Our target is a bacterial protein containing an RlpA-like double-psi beta-barrel domain. The site we are looking at is mostly loops, bordered by strands and a helix, and against it sits a 90-residue minibinder.

Here is the target: MTKSTLVLATAALFLGASATQSQAQSRSGRAAYNLPSRHMTTAARYEPIGSILKVTNPHTGKTITVRVDGRGPYNGNRILDLSTGSFKALYGSLGRGVGPVKYTVIKRGK

And here is the starting binder: GVGDLDPDDAYVFMRNHLRGLENAVENGDSDAVKNQYLARIPDFKILLNNKNFRDSLTPEKKETLLRLARRMAEYYPDKFAELIKMVEAA

Backbone model:
């Protein structure tokens, strides 16, 4: 009886952790930049203006928080157009022009 | 604003937008042409009016910007005429 109780508790912990992660809206694609600004902002293809995104460079794990202040881009697998400040924070420089990105939605806009 | 960019970042910003405009034109991406690339021409003029940015332009960087701007003037001569003169004078 004691061994079966321990196994059930272990399984429940793993299932609980997995279920929690499925609630966050997340997306992967590419990011570019357009607007020259130090503000931590982006245009977003899928997210309403006012959304708050946790944005990650999947190659380095660098993560930033940005506010959606515009819509687009709408071509290819580009999902964000970051401000220049956000792009530099995420990738270290503007030189690459376009980079891999993933994000989760912290707060959805209206 | 472009005032947030140091001179090396400002050069990369301008160069990459001019290249991106060419690609958007060739791909028929009229939304990006209008709203992303042509919309930045006023920012390029602000950069070229900045002495620190002009002083940062090596002959190689200036030649690259001239080549790209002249290429875009083949599509939009009126939109790029002043910009070309400003790069030549920089």
């Amino acid at each position: 009886m004691t061994k079966s109780t321990l196994v059930l508790a272990t399984a429940a912990l793993f299932l609980g952790a997995s279920a929690t992660q499925s609630q966050a809206q997340s997306r992967s694609g590419r990011a570019a930049y357009n607007l020259p600004s130090r503000h931590m902002t982006t245009a977003a293809r899928y997210e309403p203006i006012g959304s708050i995104l946790k944005v990650t460079n999947p190659h380095t794990g660098k993560t930033i928080t940005v506010r959606v202040d515009g819509r687009g881009p709408y071509n290819g697998n580009r999902i964000l157009d970051l401000s220049t400040g956000s792009f530099k924070a995420l990738y270290g420089s503007l030189g690459r022009g376009v980079g891999p990105v993933k994000y989760t939605v912290i707060k959805r806009g209206k | 604003g472009v005032g947030d960019l140091d001179p090396d970042d400002a050069y990369v910003f301008m160069r990459n937008h001019l290249r991106g405009l060419e690609n958007a034109v060739e791909n028929g991406d009229s939304d990006a042409v209008k709203n992303q690339y042509l919309a930045r021409i006023p920012d390029f003029k602000i950069l070229l009016n900045n002495k620190n940015f002009r002083d940062s332009l090596t002959p190689e960087k200036k030649e690259t910007l001239l080549r790209l701007a002249r290429r875009m003037a083949e599509y939009y001569p009126d939109k790029f005429a002043e910009l070309i003169k400003m790069v030549e004078a920089a």

The binder's opening loop runs along target Pro36 and Arg38. Its first helix lies against target Tyr33, Asn34, Pro36, Thr84, Lys88 and Leu94, while its second helix and the loop before it reach Asn34, Asn75 and Arg78.

All the structures and binding effects you will hear about are computed, and none has been tested at the bench. We compare each candidate with the baseline, meaning the best design so far, and substitutions are always in the binder.

## Candidate 1: position 34

If we put valine in place of Lys34, binding is likely to be far poorer. The model no longer finds a convincing way to dock the binder. Yet this lysine, in the second helix, has no stable contact with the target, so contacts offer no explanation. Valine suits helices less well than lysine and may disturb the fold. We keep the starting design.

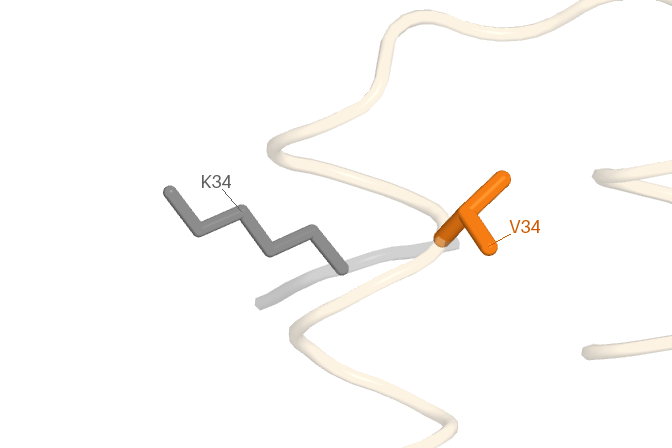
Valine in place of Lys34, with no target residue near enough to draw; in these close-ups the old side chain is gray, the new one orange and target residues blue. Throughout, dashed lines are the polar contacts of just the one model drawn; a bond that most other predictions lack is treated as absent in the text.

## Candidate 2: positions 2 and 32

We try proline in place of Val2 and proline in place of Ala32; predicted binding rises sharply. Pro2 rests on target Pro36, as the valine did, and position 32 has no steady contact before or after.

The changes come nearby. In the second helix, Val33 now leans on target Asn75, Gln36 hydrogen-bonds to target Asp81, and Tyr37 to target Arg78, while binder Asp29 loses its bond to Asn75. Proline restricts the backbone, so it may steady the opening loop or reseat this helix, though we cannot credit either substitution alone. Both enter the new baseline.

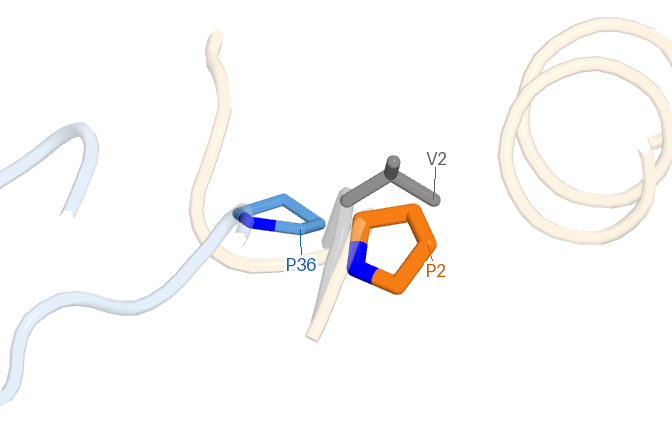
Proline in place of Val2, beside target Pro36.

## Candidate 3: positions 13 and 43

With glutamine in place of Phe13 and glutamate in place of Asp43, modelled binding moves steeply downward. No reliable pose remains. In the baseline, Phe13 reaches from the first helix to target Tyr33, Pro36 and Thr84, and Asp43 meets Pro36 from the second. Polar glutamine seems a poor substitute for an aromatic ring on this largely nonpolar patch, but the pairing leaves the cause open. We keep neither.

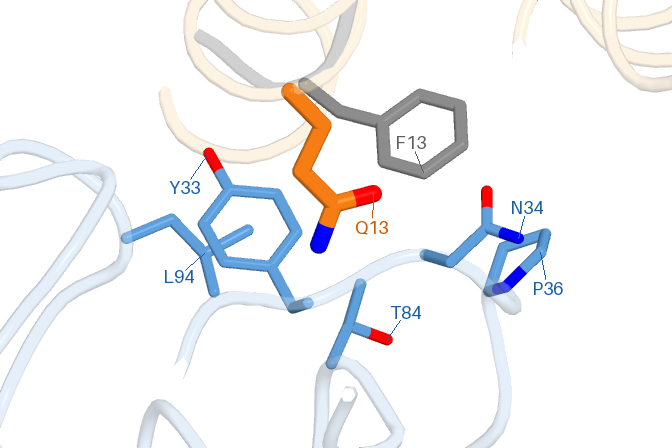
Glutamine in place of Phe13, overlaid on the baseline pose near target Tyr33, Asn34, Pro36, Thr84 and Leu94.

## Candidate 4: positions 4 and 40

I'd call serine in place of Asp4, with lysine in place of Arg40, a heavy loser for predicted binding. The model cannot place this binder with confidence. In the baseline, Asp4 lies against target Ser37 and Arg38, forming both a salt bridge and a backbone hydrogen bond with the arginine. Binder Arg40 hydrogen-bonds to target Asn34. Serine gives up the charge, and lysine has fewer hydrogen-bond donors, so either could be responsible. The baseline stands.

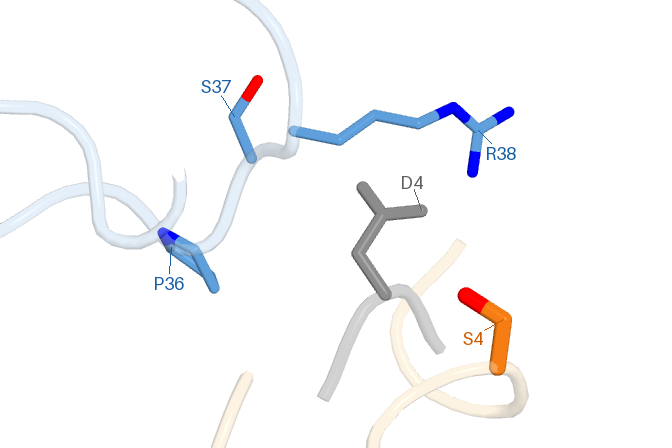
Serine in place of Asp4, overlaid on the baseline pose near target Pro36, Ser37 and Arg38.

## Candidate 5: positions 2 and 15

With arginine in place of Pro2 and phenylalanine in place of Arg15, computed affinity comes out far behind the baseline. The docking becomes uncertain. Pro2 had been resting on target Pro36, while Arg15, in the first helix, only grazed target Gly95. A long, charged side chain may fit poorly against that proline, or the new phenylalanine may be at fault. Both are set aside.

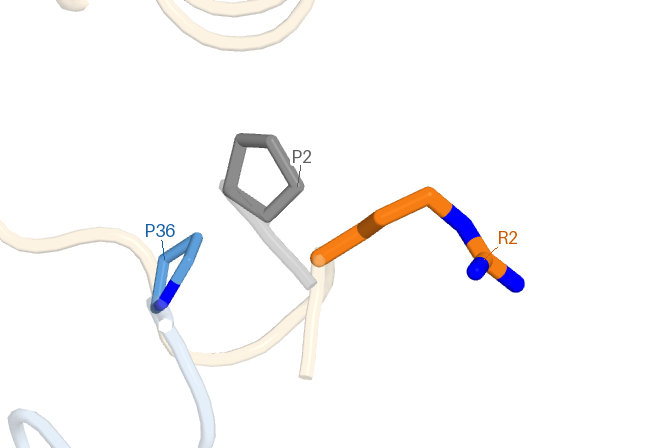
Arginine in place of Pro2, overlaid on the baseline pose beside target Pro36.

## Candidate 6: position 1

If serine goes in place of Gly1, binding is likely to be comparable. Either residue hydrogen-bonds to target Pro36, backbone to backbone. That bond needs no side chain, which presumably explains the indifference. We stay with glycine.

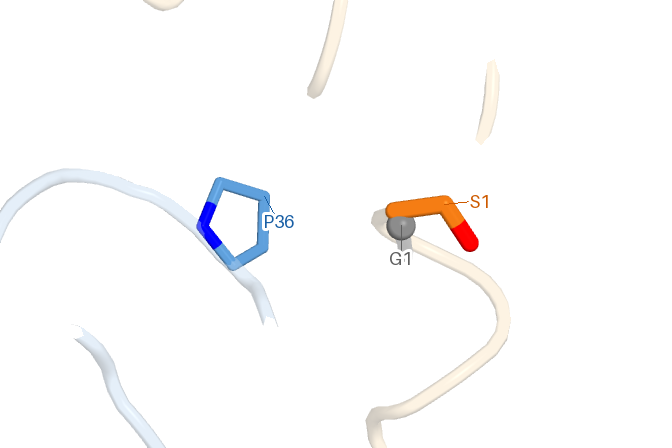
Serine in place of Gly1, beside target Pro36.

## Candidate 7: position 36

We try serine in place of Gln36; binding holds about steady in the model. The shorter side chain loses the hydrogen bond to target Asp81 and merely brushes target Asn34. I infer that the glutamine's neutral bond adds little, perhaps because water can serve the aspartate equally well. The baseline is unchanged.

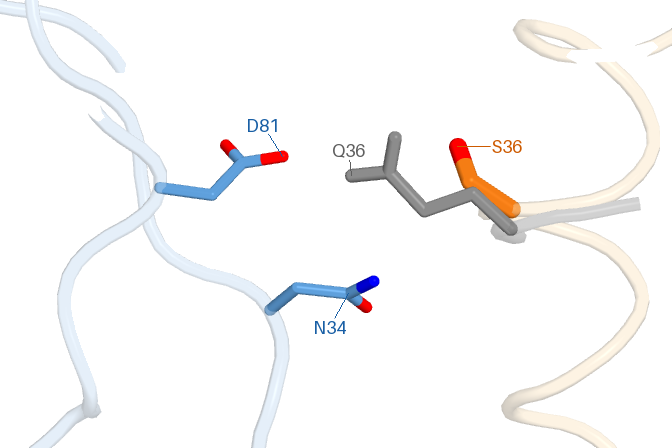
Serine in place of Gln36, near target Asn34 and Asp81.

## Candidate 8: position 13

With isoleucine in place of Phe13, modelled binding moves a long way downward. We get no trustworthy pose, and this time the substitution stands alone. Isoleucine is hydrophobic, but it is smaller and branches near the backbone. The patch formed by target Tyr33, Pro36 and Thr84 seems to need the reach and flat face of the ring, so Phe13 stays.

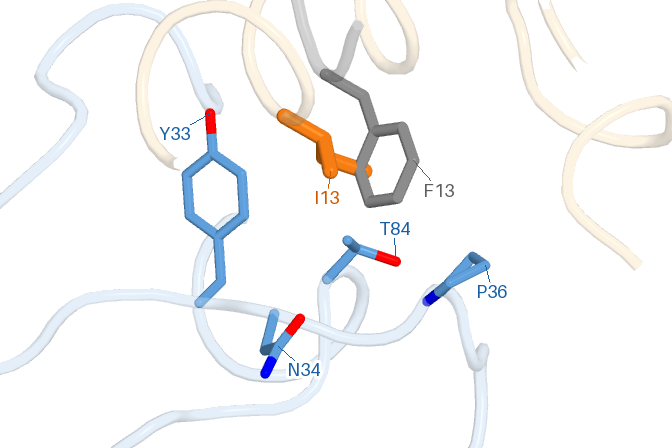
Isoleucine in place of Phe13, near target Tyr33, Asn34, Pro36 and Thr84.

## Candidate 9: positions 5 and 40

I'd call isoleucine in place of Leu5, with tryptophan in place of Arg40, a major loser for expected binding. The model settles on no dependable complex. In the baseline, Leu5 nestles against target Pro36 and Thr84, and Arg40 both touches and hydrogen-bonds to target Asn34. Shifting the leucine's branch could spoil its fit, and a bulky indole could crowd the target's loop. We cannot separate the two, and we keep neither.

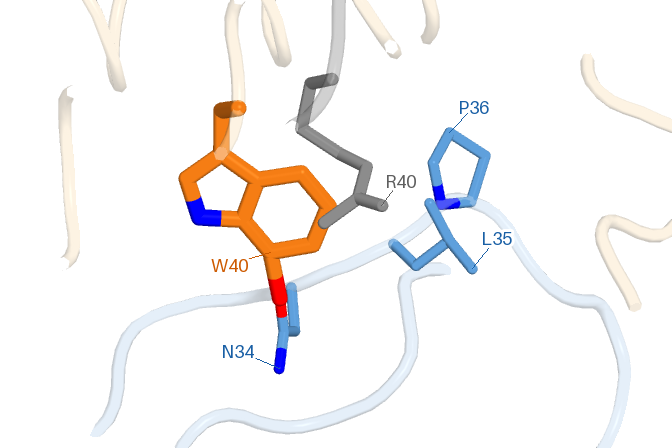
Tryptophan in place of Arg40, near target Asn34, Leu35 and Pro36.

## Candidate 10: position 43

With glutamate in place of Asp43, now by itself, predicted affinity comes out behind the baseline. The aspartate sits against target Pro36, whereas the glutamate hardly reaches it, and binder Pro2 loses its contact there too. The charge is the same, so the extra length probably upsets the fit. This loss is milder than candidate 3's, suggesting that the glutamine there added to the damage. Asp43 remains.

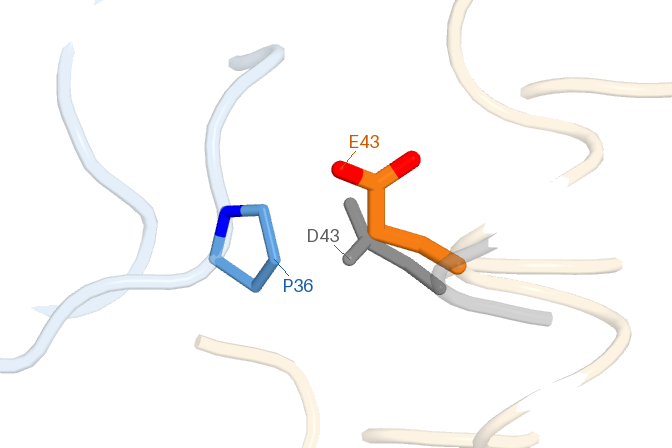
Glutamate in place of Asp43, beside target Pro36.

## Candidate 11: positions 13 and 16

If we put leucine in place of Phe13 and tyrosine in place of Asn16, binding is likely to be much poorer. No credible pose emerges. We have removed the ring from target Tyr33, Pro36 and Thr84, along with an asparagine that hydrogen-bonds to Tyr33 and the backbone of target Leu94. The result fits a need for phenylalanine at 13, but tells us little about tyrosine at 16 alone. The baseline holds.

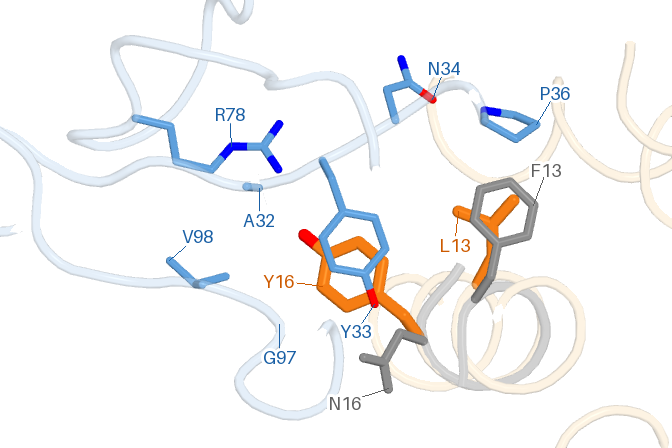
Leucine in place of Phe13 and tyrosine in place of Asn16, near target residues including Tyr33, Asn34, Pro36 and Gly97.

## Candidate 12: position 12

We try proline in place of Val12; computed binding stays roughly level. The valine lies against target Leu94, while the proline only skims Tyr33, Leu94 and Gly95. Binder Asn16 gains a hydrogen bond to the backbone of Gly95, but Pro2 and Asp43 lose contact with target Pro36, and Asp4 loses its backbone bond to target Arg38. Proline often strains a helix, and these contacts do not explain why it costs so little. We retain valine.

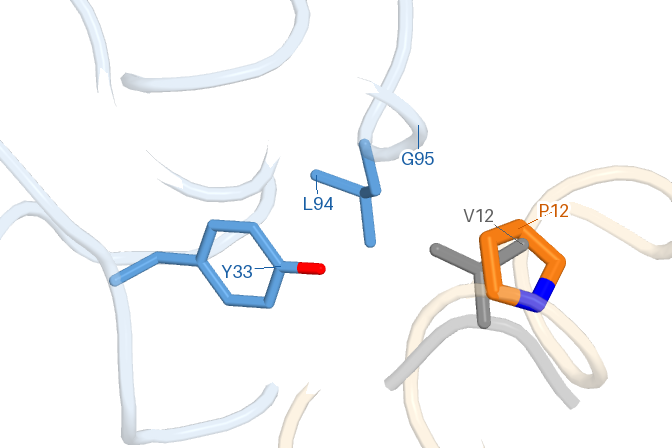
Proline in place of Val12, near target Tyr33, Leu94 and Gly95.

## Candidate 13: position 29

With glutamate in place of Asp29, modelled binding moves neither up nor down to any real degree. In the baseline, this loop residue has no lasting target contact. The longer glutamate just reaches target Asn75, and binder His17 gains a hydrogen bond to the backbone of target Tyr33. These gains appear too marginal to matter, and Asp29 stays.

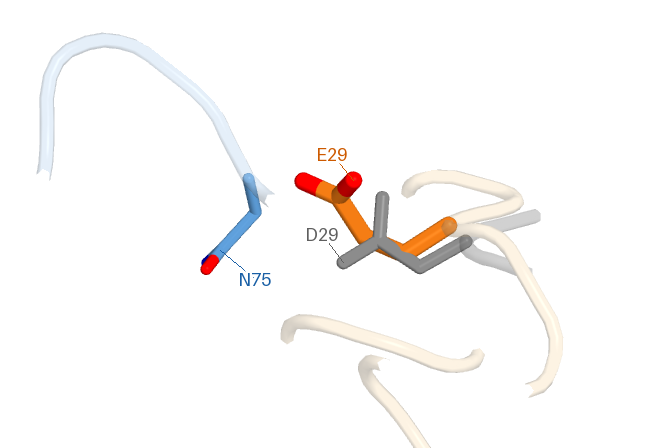
Glutamate in place of Asp29, beside target Asn75.

## Candidate 14: position 12

I'd call isoleucine in place of Val12 neutral for predicted binding. Both branched, hydrophobic side chains rest on target Leu94, and the extra carbon finds no new partner. Taken with the proline result, this suggests a forgiving position. We leave the baseline alone.

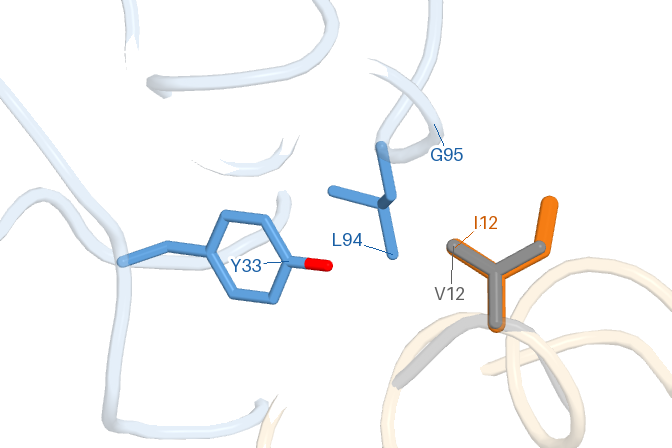
Isoleucine in place of Val12, near target Tyr33, Leu94 and Gly95.

## Candidate 15: position 36

With arginine in place of Gln36, predicted affinity comes out ahead of the baseline. Where glutamine offered a hydrogen bond to target Asp81, arginine forms a salt bridge. It also lies against target Asn34 and hydrogen-bonds to the backbone of target Tyr33. Charge pairing and wider contact apparently outweigh the nearby positive charge of target Arg78. Serine supplied neither, which fits its flat result. We carry Arg36 forward.

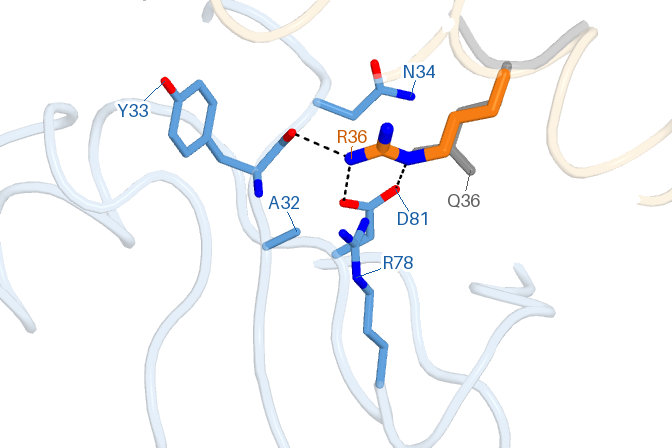
Arginine in place of Gln36, among target Ala32, Tyr33, Asn34, Arg78 and Asp81.

## Candidate 16: position 16

If histidine goes in place of Asn16, binding is likely to be better. The asparagine hydrogen-bonds to target Tyr33. Histidine bonds to that residue's backbone and also presses against Tyr33 and target Gly97. Its compact, polar ring plausibly adds packing while still supplying a hydrogen bond. His16 joins the baseline.

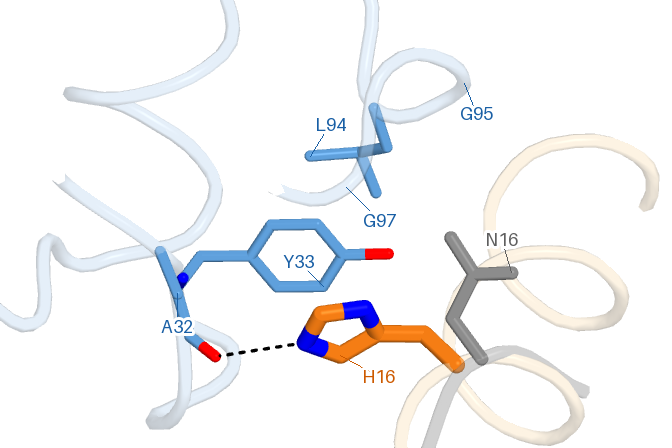
Histidine in place of Asn16, among target Ala32, Tyr33, Leu94, Gly95 and Gly97.

That makes candidate 16 our best design overall, carrying Pro2, His16, Pro32 and Arg36. Its interface is confidently modelled, and its predicted binding is far better than at the start.

Here is its sequence: GPGDLDPDDAYVFMRHHLRGLENAVENGDSDPVKNRYLARIPDFKILLNNKNFRDSLTPEKKETLLRLARRMAEYYPDKFAELIKMVEAA

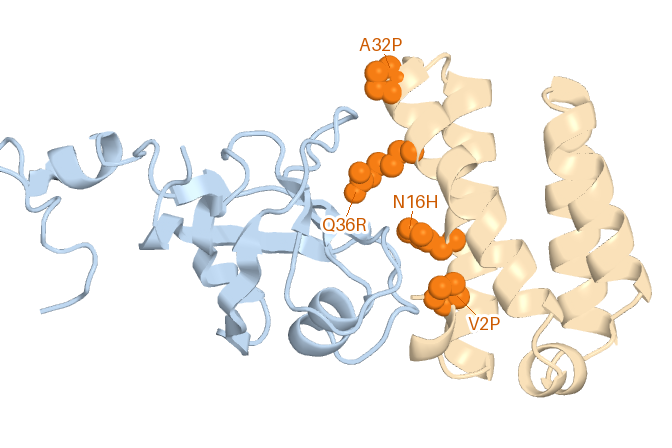
The whole final complex, with the target pale blue, the binder pale orange and side chains that differ from the start as orange spheres.

So what does this target want? The predictions favor phenylalanine at binder position 13, covering target Tyr33, Pro36 and Thr84. They favor histidine at 16, which both packs and hydrogen-bonds, arginine at 36 to pair with target Asp81, and the short aspartate at 43 against Pro36. They also favor prolines at 2 and 32, judged only as a pair; in the final model these touch target Pro36 and Tyr74, respectively.

Around that core, binder Asp4 and Asp9 form salt bridges with target Arg38 and Lys88. Binder Leu5 supplies nonpolar contact, His17 and Arg40 hydrogen-bond to target Asn34, and Val33 and Tyr37 hold the loop bearing target Asn75 and Arg78. None of these is tested by a single substitution, so keeping them is a matter of caution.

Binder positions 1, 12 and 29 tolerate the substitutions tried, without predicted gain. The predictions argue against giving up the ring at 13, lengthening the acid at 43, or putting valine in place of Lys34, a reminder that even a residue with no steady target contact can matter.